Biochemist: The target is an XRE family transcriptional regulator: MTPFGRSLRELRARRGITLKAMAAELGVSPAYLSALEHGHRGRPNRRFVHRVCQALGIIWDDAEALQRLADLSHPRATVDTAGLSAEATELANRLAEQIHTLPQDTIERMLGELRRHSGDEDMRLPEDSAEDTSAS

The starting nanobody, numbered sequentially, is: QVQLQESGGGLVQAGGSLRLSCAASGSLSRFSRVGWYRQAPGKQRELVAAIMRSGNTEYANSVKGRFTISRDNAANTVYLQMNSLKPEDTAVYYCNVRRLRRLFDRTDYWGQGTQVTVSS

Modelled complex:
């Protein structure tokens, strides 16, 4: 599962849009859209994300947040630590080795540290909050 | 809590210029959107200009080409340069910052407002 694929599936479901109808609106096959939502496809290009935003009426900072999720949806992310500290190099290599066995709660704690440092927020849809797509 | 302090408002002749400033109590880099709204008497508050985290800007059609929004993340300050002012620009101008904690889960913070009056 990728951050973008999960969010797209949830957005479509909450708006009552079938996979088939969404695929037609986006100009892609239902099979492609299903694979993207389930994380079997790589990062979508910027134009595809733009089409999603247009189809769902997502604008302004919400559209930028969705694009950010797409940018974080490479299933084979690469980390180049050349010229960085020994600790940065060790961290990247231990993560690559261990990520397959880490408990989900450990992964969420590590994500929390990275988000705090960068100022990025958790871009998932809220479980109980109403969507607010109004721009001012 | 985020506190916003506007400054730079006042009385100006038509055709003149003003620069509004909004100092934020916290880091501007944490906000998905910062901007300026205005409200004239008897009217609804309307967007004037906004700048996204990416640097992308949006302007009301009535101010395009005359107003410029910018920000200085090091100073935690957002600016509105208002040129070629018209009497219809007379309003209370509000600084706004938006924090997006989750997709579609936003909190807006507002300043107290600063009066801009453009005499003919």

Structural biologist: All structures and outcomes here are computed predictions, with nothing measured in a lab.

Biochemist: The first step swaps the binder's Val34 to Leu, Met52 to Asn and Thr107 to Asp. Would binding be weaker or stronger?

Structural biologist: Weaker, by prediction. Neither this variant nor the start docks reliably, so contacts cannot explain it.

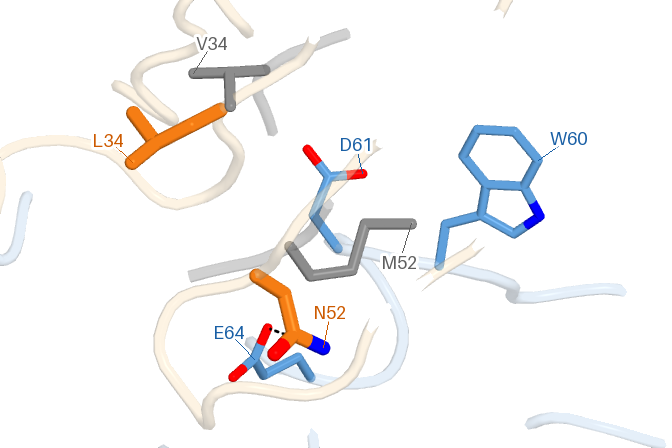
Met52 to Asn and Val34 to Leu, old side chains gray and new orange, with target Trp60, Asp61 and Glu64 in blue. Here and below, any dashes link polar atoms that lie close in one sampled model; the description keeps to bonds found in a majority of the models.

Biochemist: From the start again, do Arg53 to Lys, Asn56 to Gln and Glu58 to Arg improve or spoil binding?

Structural biologist: They improve predicted binding and carry forward. Arg58 rests against target Trp60, while Lys53 and Gln56 graze target Glu64. A more positive CDR2 may suit this acidic surface.

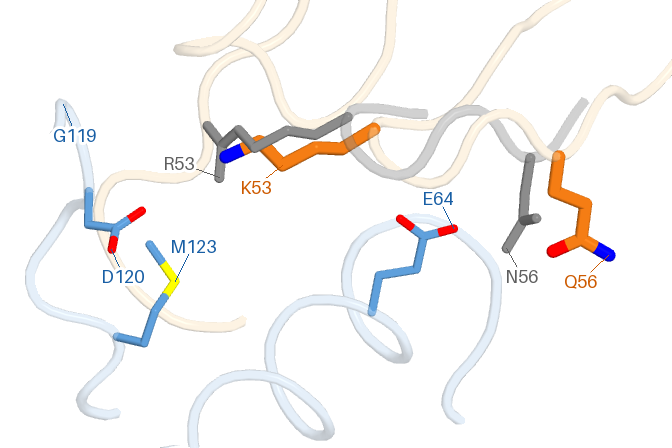
Arg53 to Lys and Asn56 to Gln, with target Glu64 and Asp120.

Biochemist: In CDR3, Arg98 pairs with target Asp61, Arg101 brushes target Glu121 through Met123, and Arg106 pairs with target Asp62 and Asp132. Arg98 to Phe, Arg101 to Lys and Arg106 to Tyr would impair recognition. True?

Structural biologist: True, as modelled. No dependable pose remains, perhaps because aromatic rings cannot replace salt bridges.

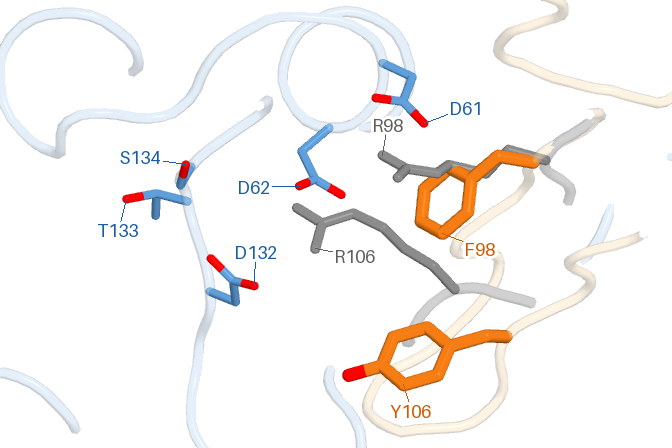
Arg106 to Tyr and Arg98 to Phe, overlaid on the earlier pose, with target Asp61, Asp62 and Asp132.

Biochemist: What does Arg106 to Gly alone do to affinity?

Structural biologist: It raises predicted affinity and is kept. Gly106 makes no lasting contact, but Arg33 gains a salt bridge to target Asp61, and Arg98 gains one to target Asp62. Glycine may let the loop settle more favorably.

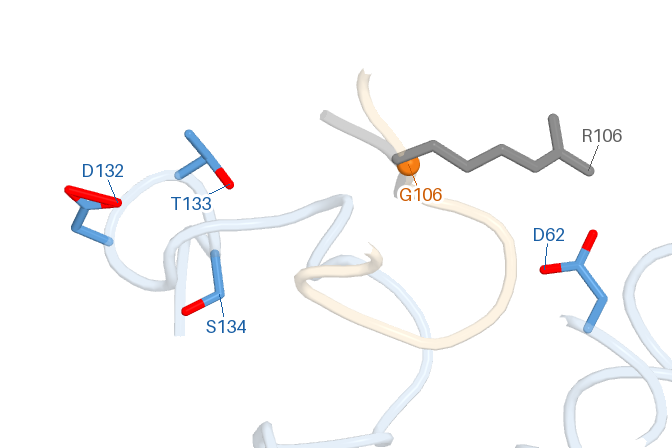
Arg106 to Gly, with target Asp62 and Asp132.

Biochemist: Arg101 still brushes the target, Arg102 pairs with target Asp122, and Phe104 lies against target Leu11, Ile58, Asp62 and Leu125. How do Arg101 to Gln, Arg102 to Tyr and Phe104 to Asn change affinity?

Structural biologist: They sharply lower predicted affinity, leaving the docking uncertain. Losing two positive charges beside an acidic loop may contribute.

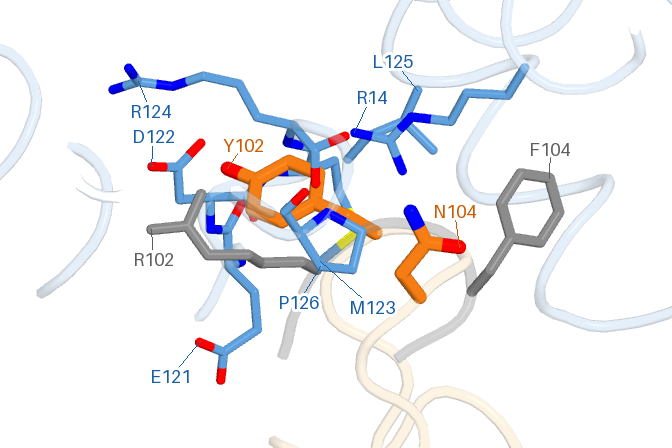
Arg102 to Tyr and Phe104 to Asn, overlaid on the earlier pose, with target Asp122 and Leu125.

Biochemist: Val34 has no stable target contact, Lys53 pairs with target Asp120, and Asp105 touches target Pro126. Would Val34 to Ala, Lys53 to Arg and Asp105 to Arg make binding weaker or stronger?

Structural biologist: Stronger, by prediction, giving the best design so far. Those contacts persist, while Arg30 gains contact with target Gly119 and Leu103 with target Leu69. Added positive charge may help, though no swap is isolated.

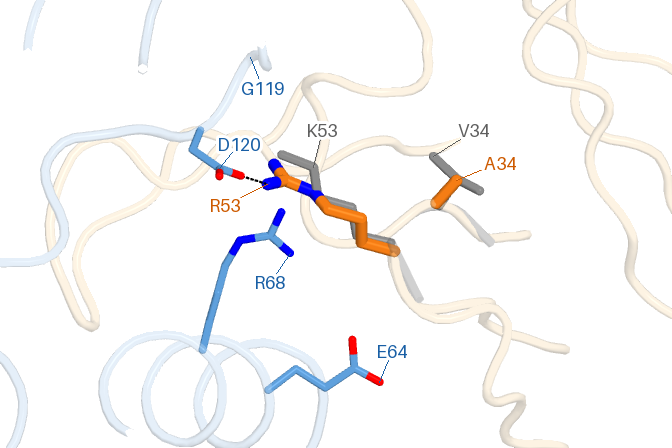
Lys53 to Arg and Val34 to Ala, with target Glu64 and Asp120.

Biochemist: Arg30 hydrogen-bonds to target Arg116's backbone, while Arg33 and Arg99 pair with target Asp61 and Glu121, respectively. Do Arg30 to Pro, Arg33 to Lys and Arg99 to Ile improve or spoil binding?

Structural biologist: They badly spoil predicted binding, and no convincing pose survives. Proline may distort CDR1, and lysine may not reproduce arginine's broad, flat contact.

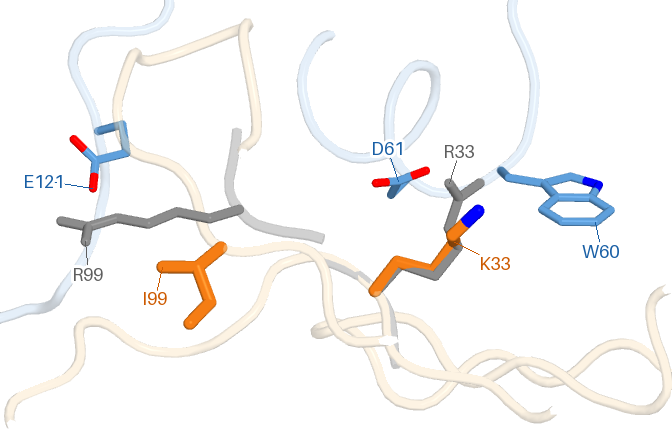
Arg33 to Lys and Arg99 to Ile, overlaid on the earlier pose, with target Trp60, Asp61 and Glu121.

Biochemist: Leu103 nestles among target Ala65, Leu66, Leu69, Met123 and Leu125, with a backbone hydrogen bond to target Arg124. Leu103 to Ile would impair recognition. True?

Structural biologist: True, as modelled. Ile103 keeps those hydrophobic neighbors but loses the hydrogen bond, and Leu100 leaves target Met123, although Phe104's backbone gains a bond to target Asp62. Branching nearer the backbone may fit this version of the loop poorly.

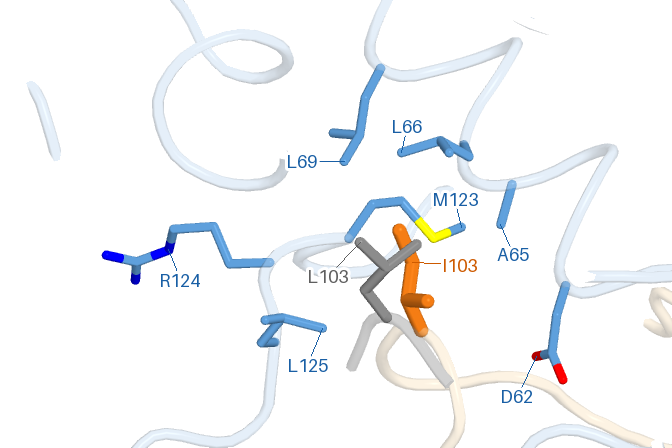
Leu103 to Ile, with target Leu66, Leu69, Met123 and Arg124.

Biochemist: Ser32 hydrogen-bonds to target Asp61, Arg58 leans on target Trp60, and Leu103 occupies its hydrophobic patch. What do Ser32 to Arg, Arg58 to Gly and Leu103 to Asp do to affinity?

Structural biologist: They greatly reduce predicted affinity, with no reliable docking. Burying aspartate among hydrophobic groups is probably costly, though all three could contribute.

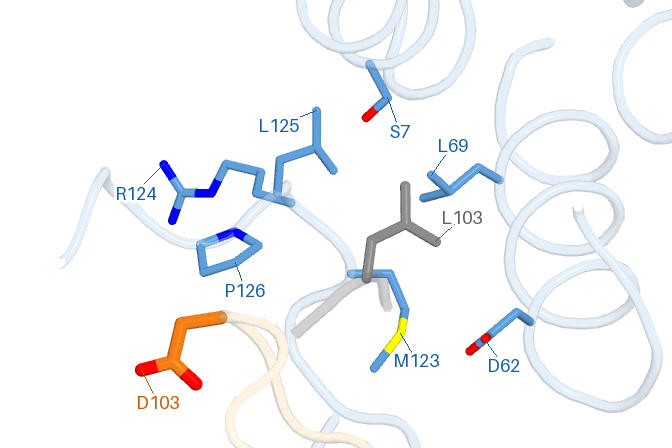
Leu103 to Asp, overlaid on the earlier pose, with target Leu69, Met123 and Leu125.

Biochemist: Arg99 pairs with target Glu121, while Leu103 and Phe104 cover neighboring hydrophobic spots. How do Arg99 to Ile, Leu103 to Ile and Phe104 to Asn together change affinity?

Structural biologist: They greatly raise predicted affinity, and all carry forward. The pose shifts: Ile103 reaches target Leu11 and Ile58, formerly Phe104's partners, while keeping target Ala65, Leu66 and Leu69. Asn104's backbone hydrogen-bonds to target Asp62, and Ile99 touches target Asp122. Arg30 and Arg102 gain salt bridges to target Asp122 and Glu10, respectively.

Each swap appears in an earlier losing step, so context seems decisive. Perhaps removing the phenyl ring frees room for isoleucine.

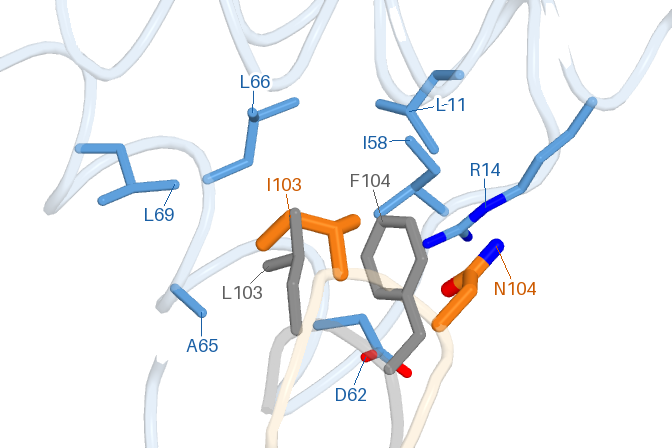
Leu103 to Ile and Phe104 to Asn, with target Leu11, Ile58, Asp62 and Leu66.

Biochemist: Met52 now touches target Trp60, Asp61 and Glu64, Leu100 touches target Asp62 and Met123, and Arg105 adjoins target Arg14. Do Met52 to Asn, Leu100 to Arg and Arg105 to Ile improve or spoil binding?

Structural biologist: They spoil predicted binding. Asn52 hydrogen-bonds to target Glu64, Arg100 pairs with target Asp122, and Ile105 meets target Arg14 without charge repulsion. But the pose moves, separating Arg30 from target Asp122 and Leu47 from target Trp60. Such losses may outweigh the gains.

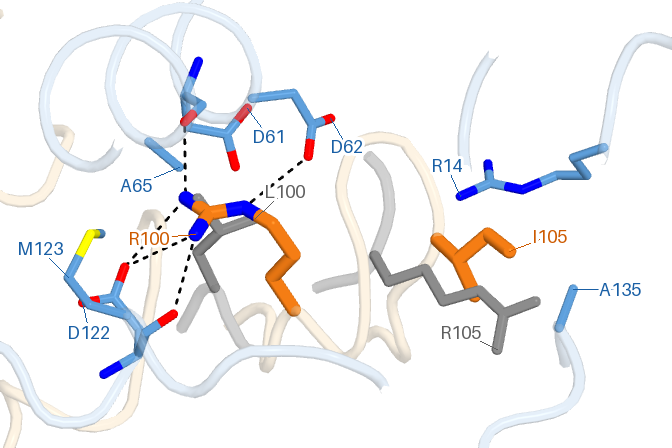
Leu100 to Arg and Arg105 to Ile, with target Arg14, Ala65 and Asp122.

Biochemist: Ser54 hydrogen-bonds to target Glu64, while Leu100 and Asn104 both touch target Asp62. Ser54 to Leu, Leu100 to Gly and Asn104 to Arg would impair recognition. True?

Structural biologist: True, and severely, as modelled. The binder finds no settled placement, plausibly because a hydrogen-bonding hydroxyl and Leu100's packing disappear together.

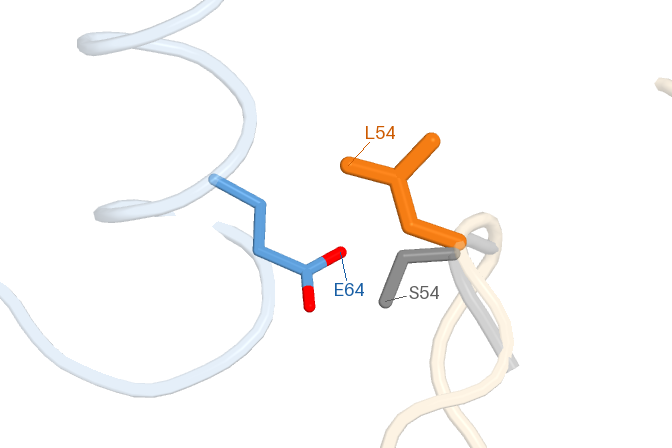
Ser54 to Leu, overlaid on the earlier pose, with target Glu64.

Biochemist: Ser32, Met52 and Asn104 contact the target's Trp60 to Glu64 stretch. What do Ser32 to Phe, Met52 to Asn and Asn104 to Phe do to affinity?

Structural biologist: They steeply reduce predicted affinity, and the pose becomes unreliable. Phe32 may crowd target Asp61, and Phe104 may compete with Ile103 for space, but their effects cannot be separated.

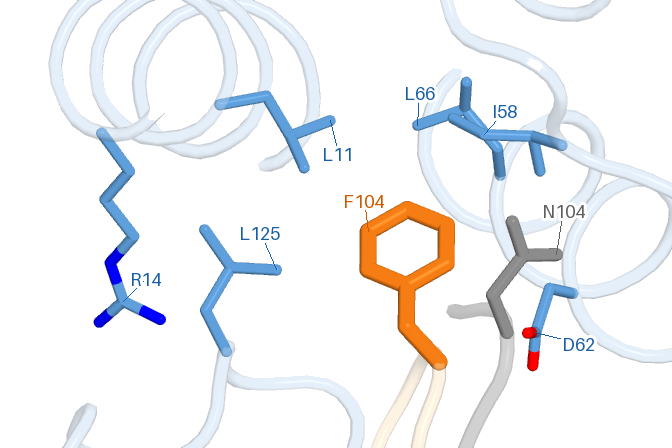
Asn104 to Phe, with target Leu11, Ile58 and Asp62.

Biochemist: How does Ser32 to Asp alone, at the hydrogen bond to target Asp61, change affinity?

Structural biologist: It lowers predicted affinity greatly, leaving no trustworthy pose. The two carboxylates probably repel. Variants carrying Arg32 or Phe32 also fare badly, consistent with a site suited to something small and neutral.

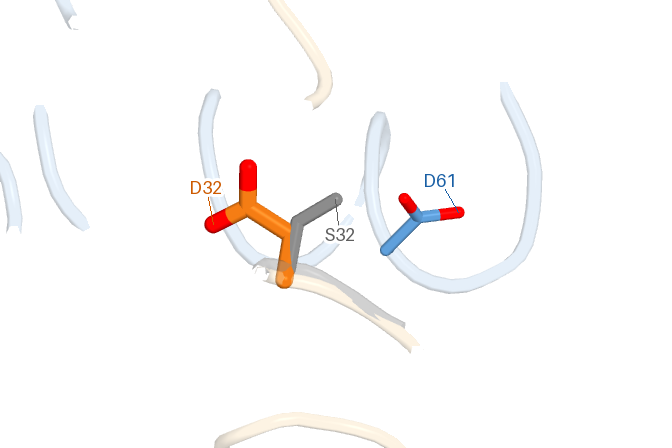
Ser32 to Asp, overlaid on the earlier pose, with target Asp61.

Biochemist: Arg30 forms salt bridges with target Glu121 and Asp122. Would Arg30 to Asn make binding weaker or stronger?

Structural biologist: Much weaker, by prediction. Asn30 only skims target Gly119 and Asp122, and Asn104 loses its packing against target Asp62. Asparagine probably lacks the reach and charge to hold the acidic loop.

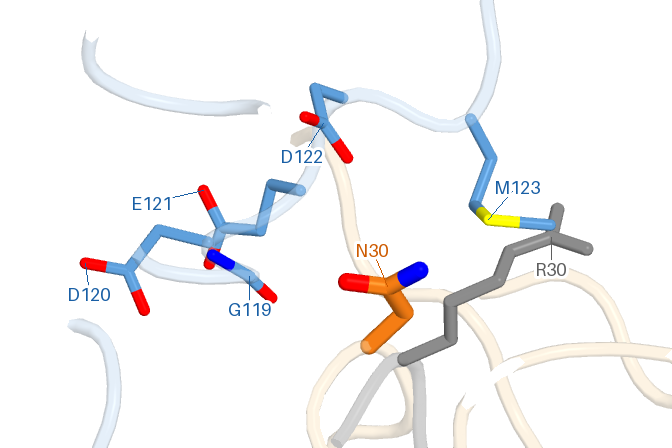
Arg30 to Asn, with target Gly119, Glu121 and Asp122.

Biochemist: Ser54 bonds to target Glu64, Arg58 rests on target Trp60, and Ile99 touches target Asp122. Do Ser54 to Asn, Arg58 to Ser and Ile99 to Leu improve or spoil binding?

Structural biologist: They badly spoil predicted binding. Asn54 keeps the hydrogen bond, but Ser58 hardly reaches the tryptophan and Leu99 has no consistent contact. That lost packing may explain the drop, despite new contacts from Arg98 and Arg101.

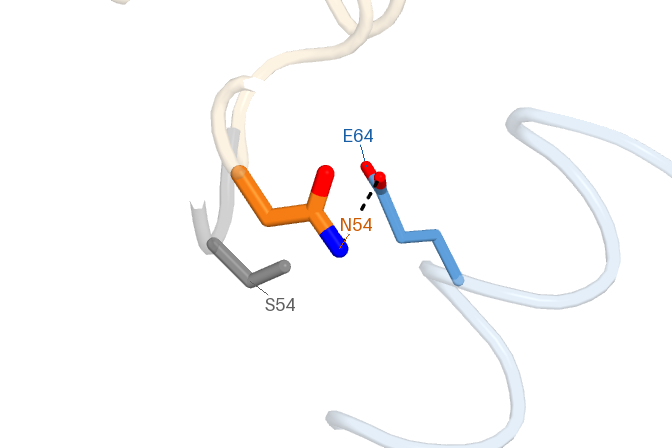
Ser54 to Asn, with target Glu64.

Biochemist: Which design is best overall?

Structural biologist: The one from the tenth step, predicted to bind far better than the start, with a confidently modelled interface. It carries Val34 to Ala, Asn56 to Gln, Glu58 to Arg, Arg99 to Ile, Leu103 to Ile, Phe104 to Asn, Asp105 to Arg and Arg106 to Gly, with position 53 back to arginine.

Its sequence is: QVQLQESGGGLVQAGGSLRLSCAASGSLSRFSRAGWYRQAPGKQRELVAAIMRSGQTRYANSVKGRFTISRDNAANTVYLQMNSLKPEDTAVYYCNVRILRRINRGTDYWGQGTQVTVSS

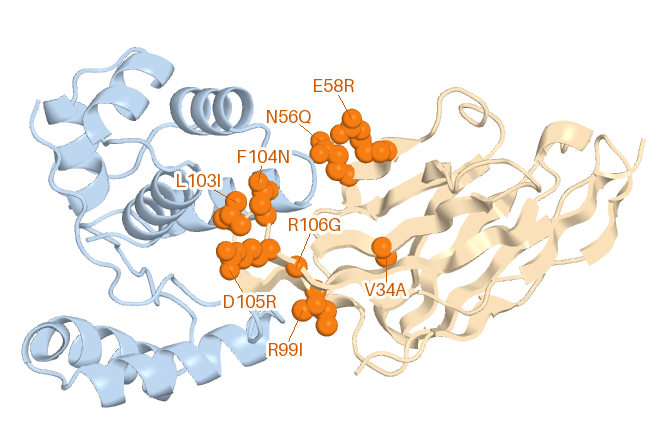
The final complex, target pale blue and binder pale orange, with side chains that differ from the start as orange spheres.

Biochemist: What does this target want from a binder?

Structural biologist: The predictions favor arginines facing its acids: Arg30 at target Glu121 and Asp122, Arg33 at target Asp61, Arg98 at target Asp61 and Asp62, and Arg102 at target Glu10. The small hydroxyl side chains of Ser32 and Ser54 hydrogen-bond to target Asp61 and Glu64, while the longer Leu47, Met52 and Arg58 cover target Trp60.

In CDR3, they favor hydrophobic packing from Leu100 and Ile103, the latter accompanied by Ile99 and Asn104, and glycine over arginine at 106. They disfavor an acid at 32 or a short neutral residue at 30. Combined swaps also suggest avoiding bulk at 32, charge at 103 and small residues at 58 or 100. Positive charge seems to help only where it fits, since the best design gives up salt-bridging arginines at both 99 and 106.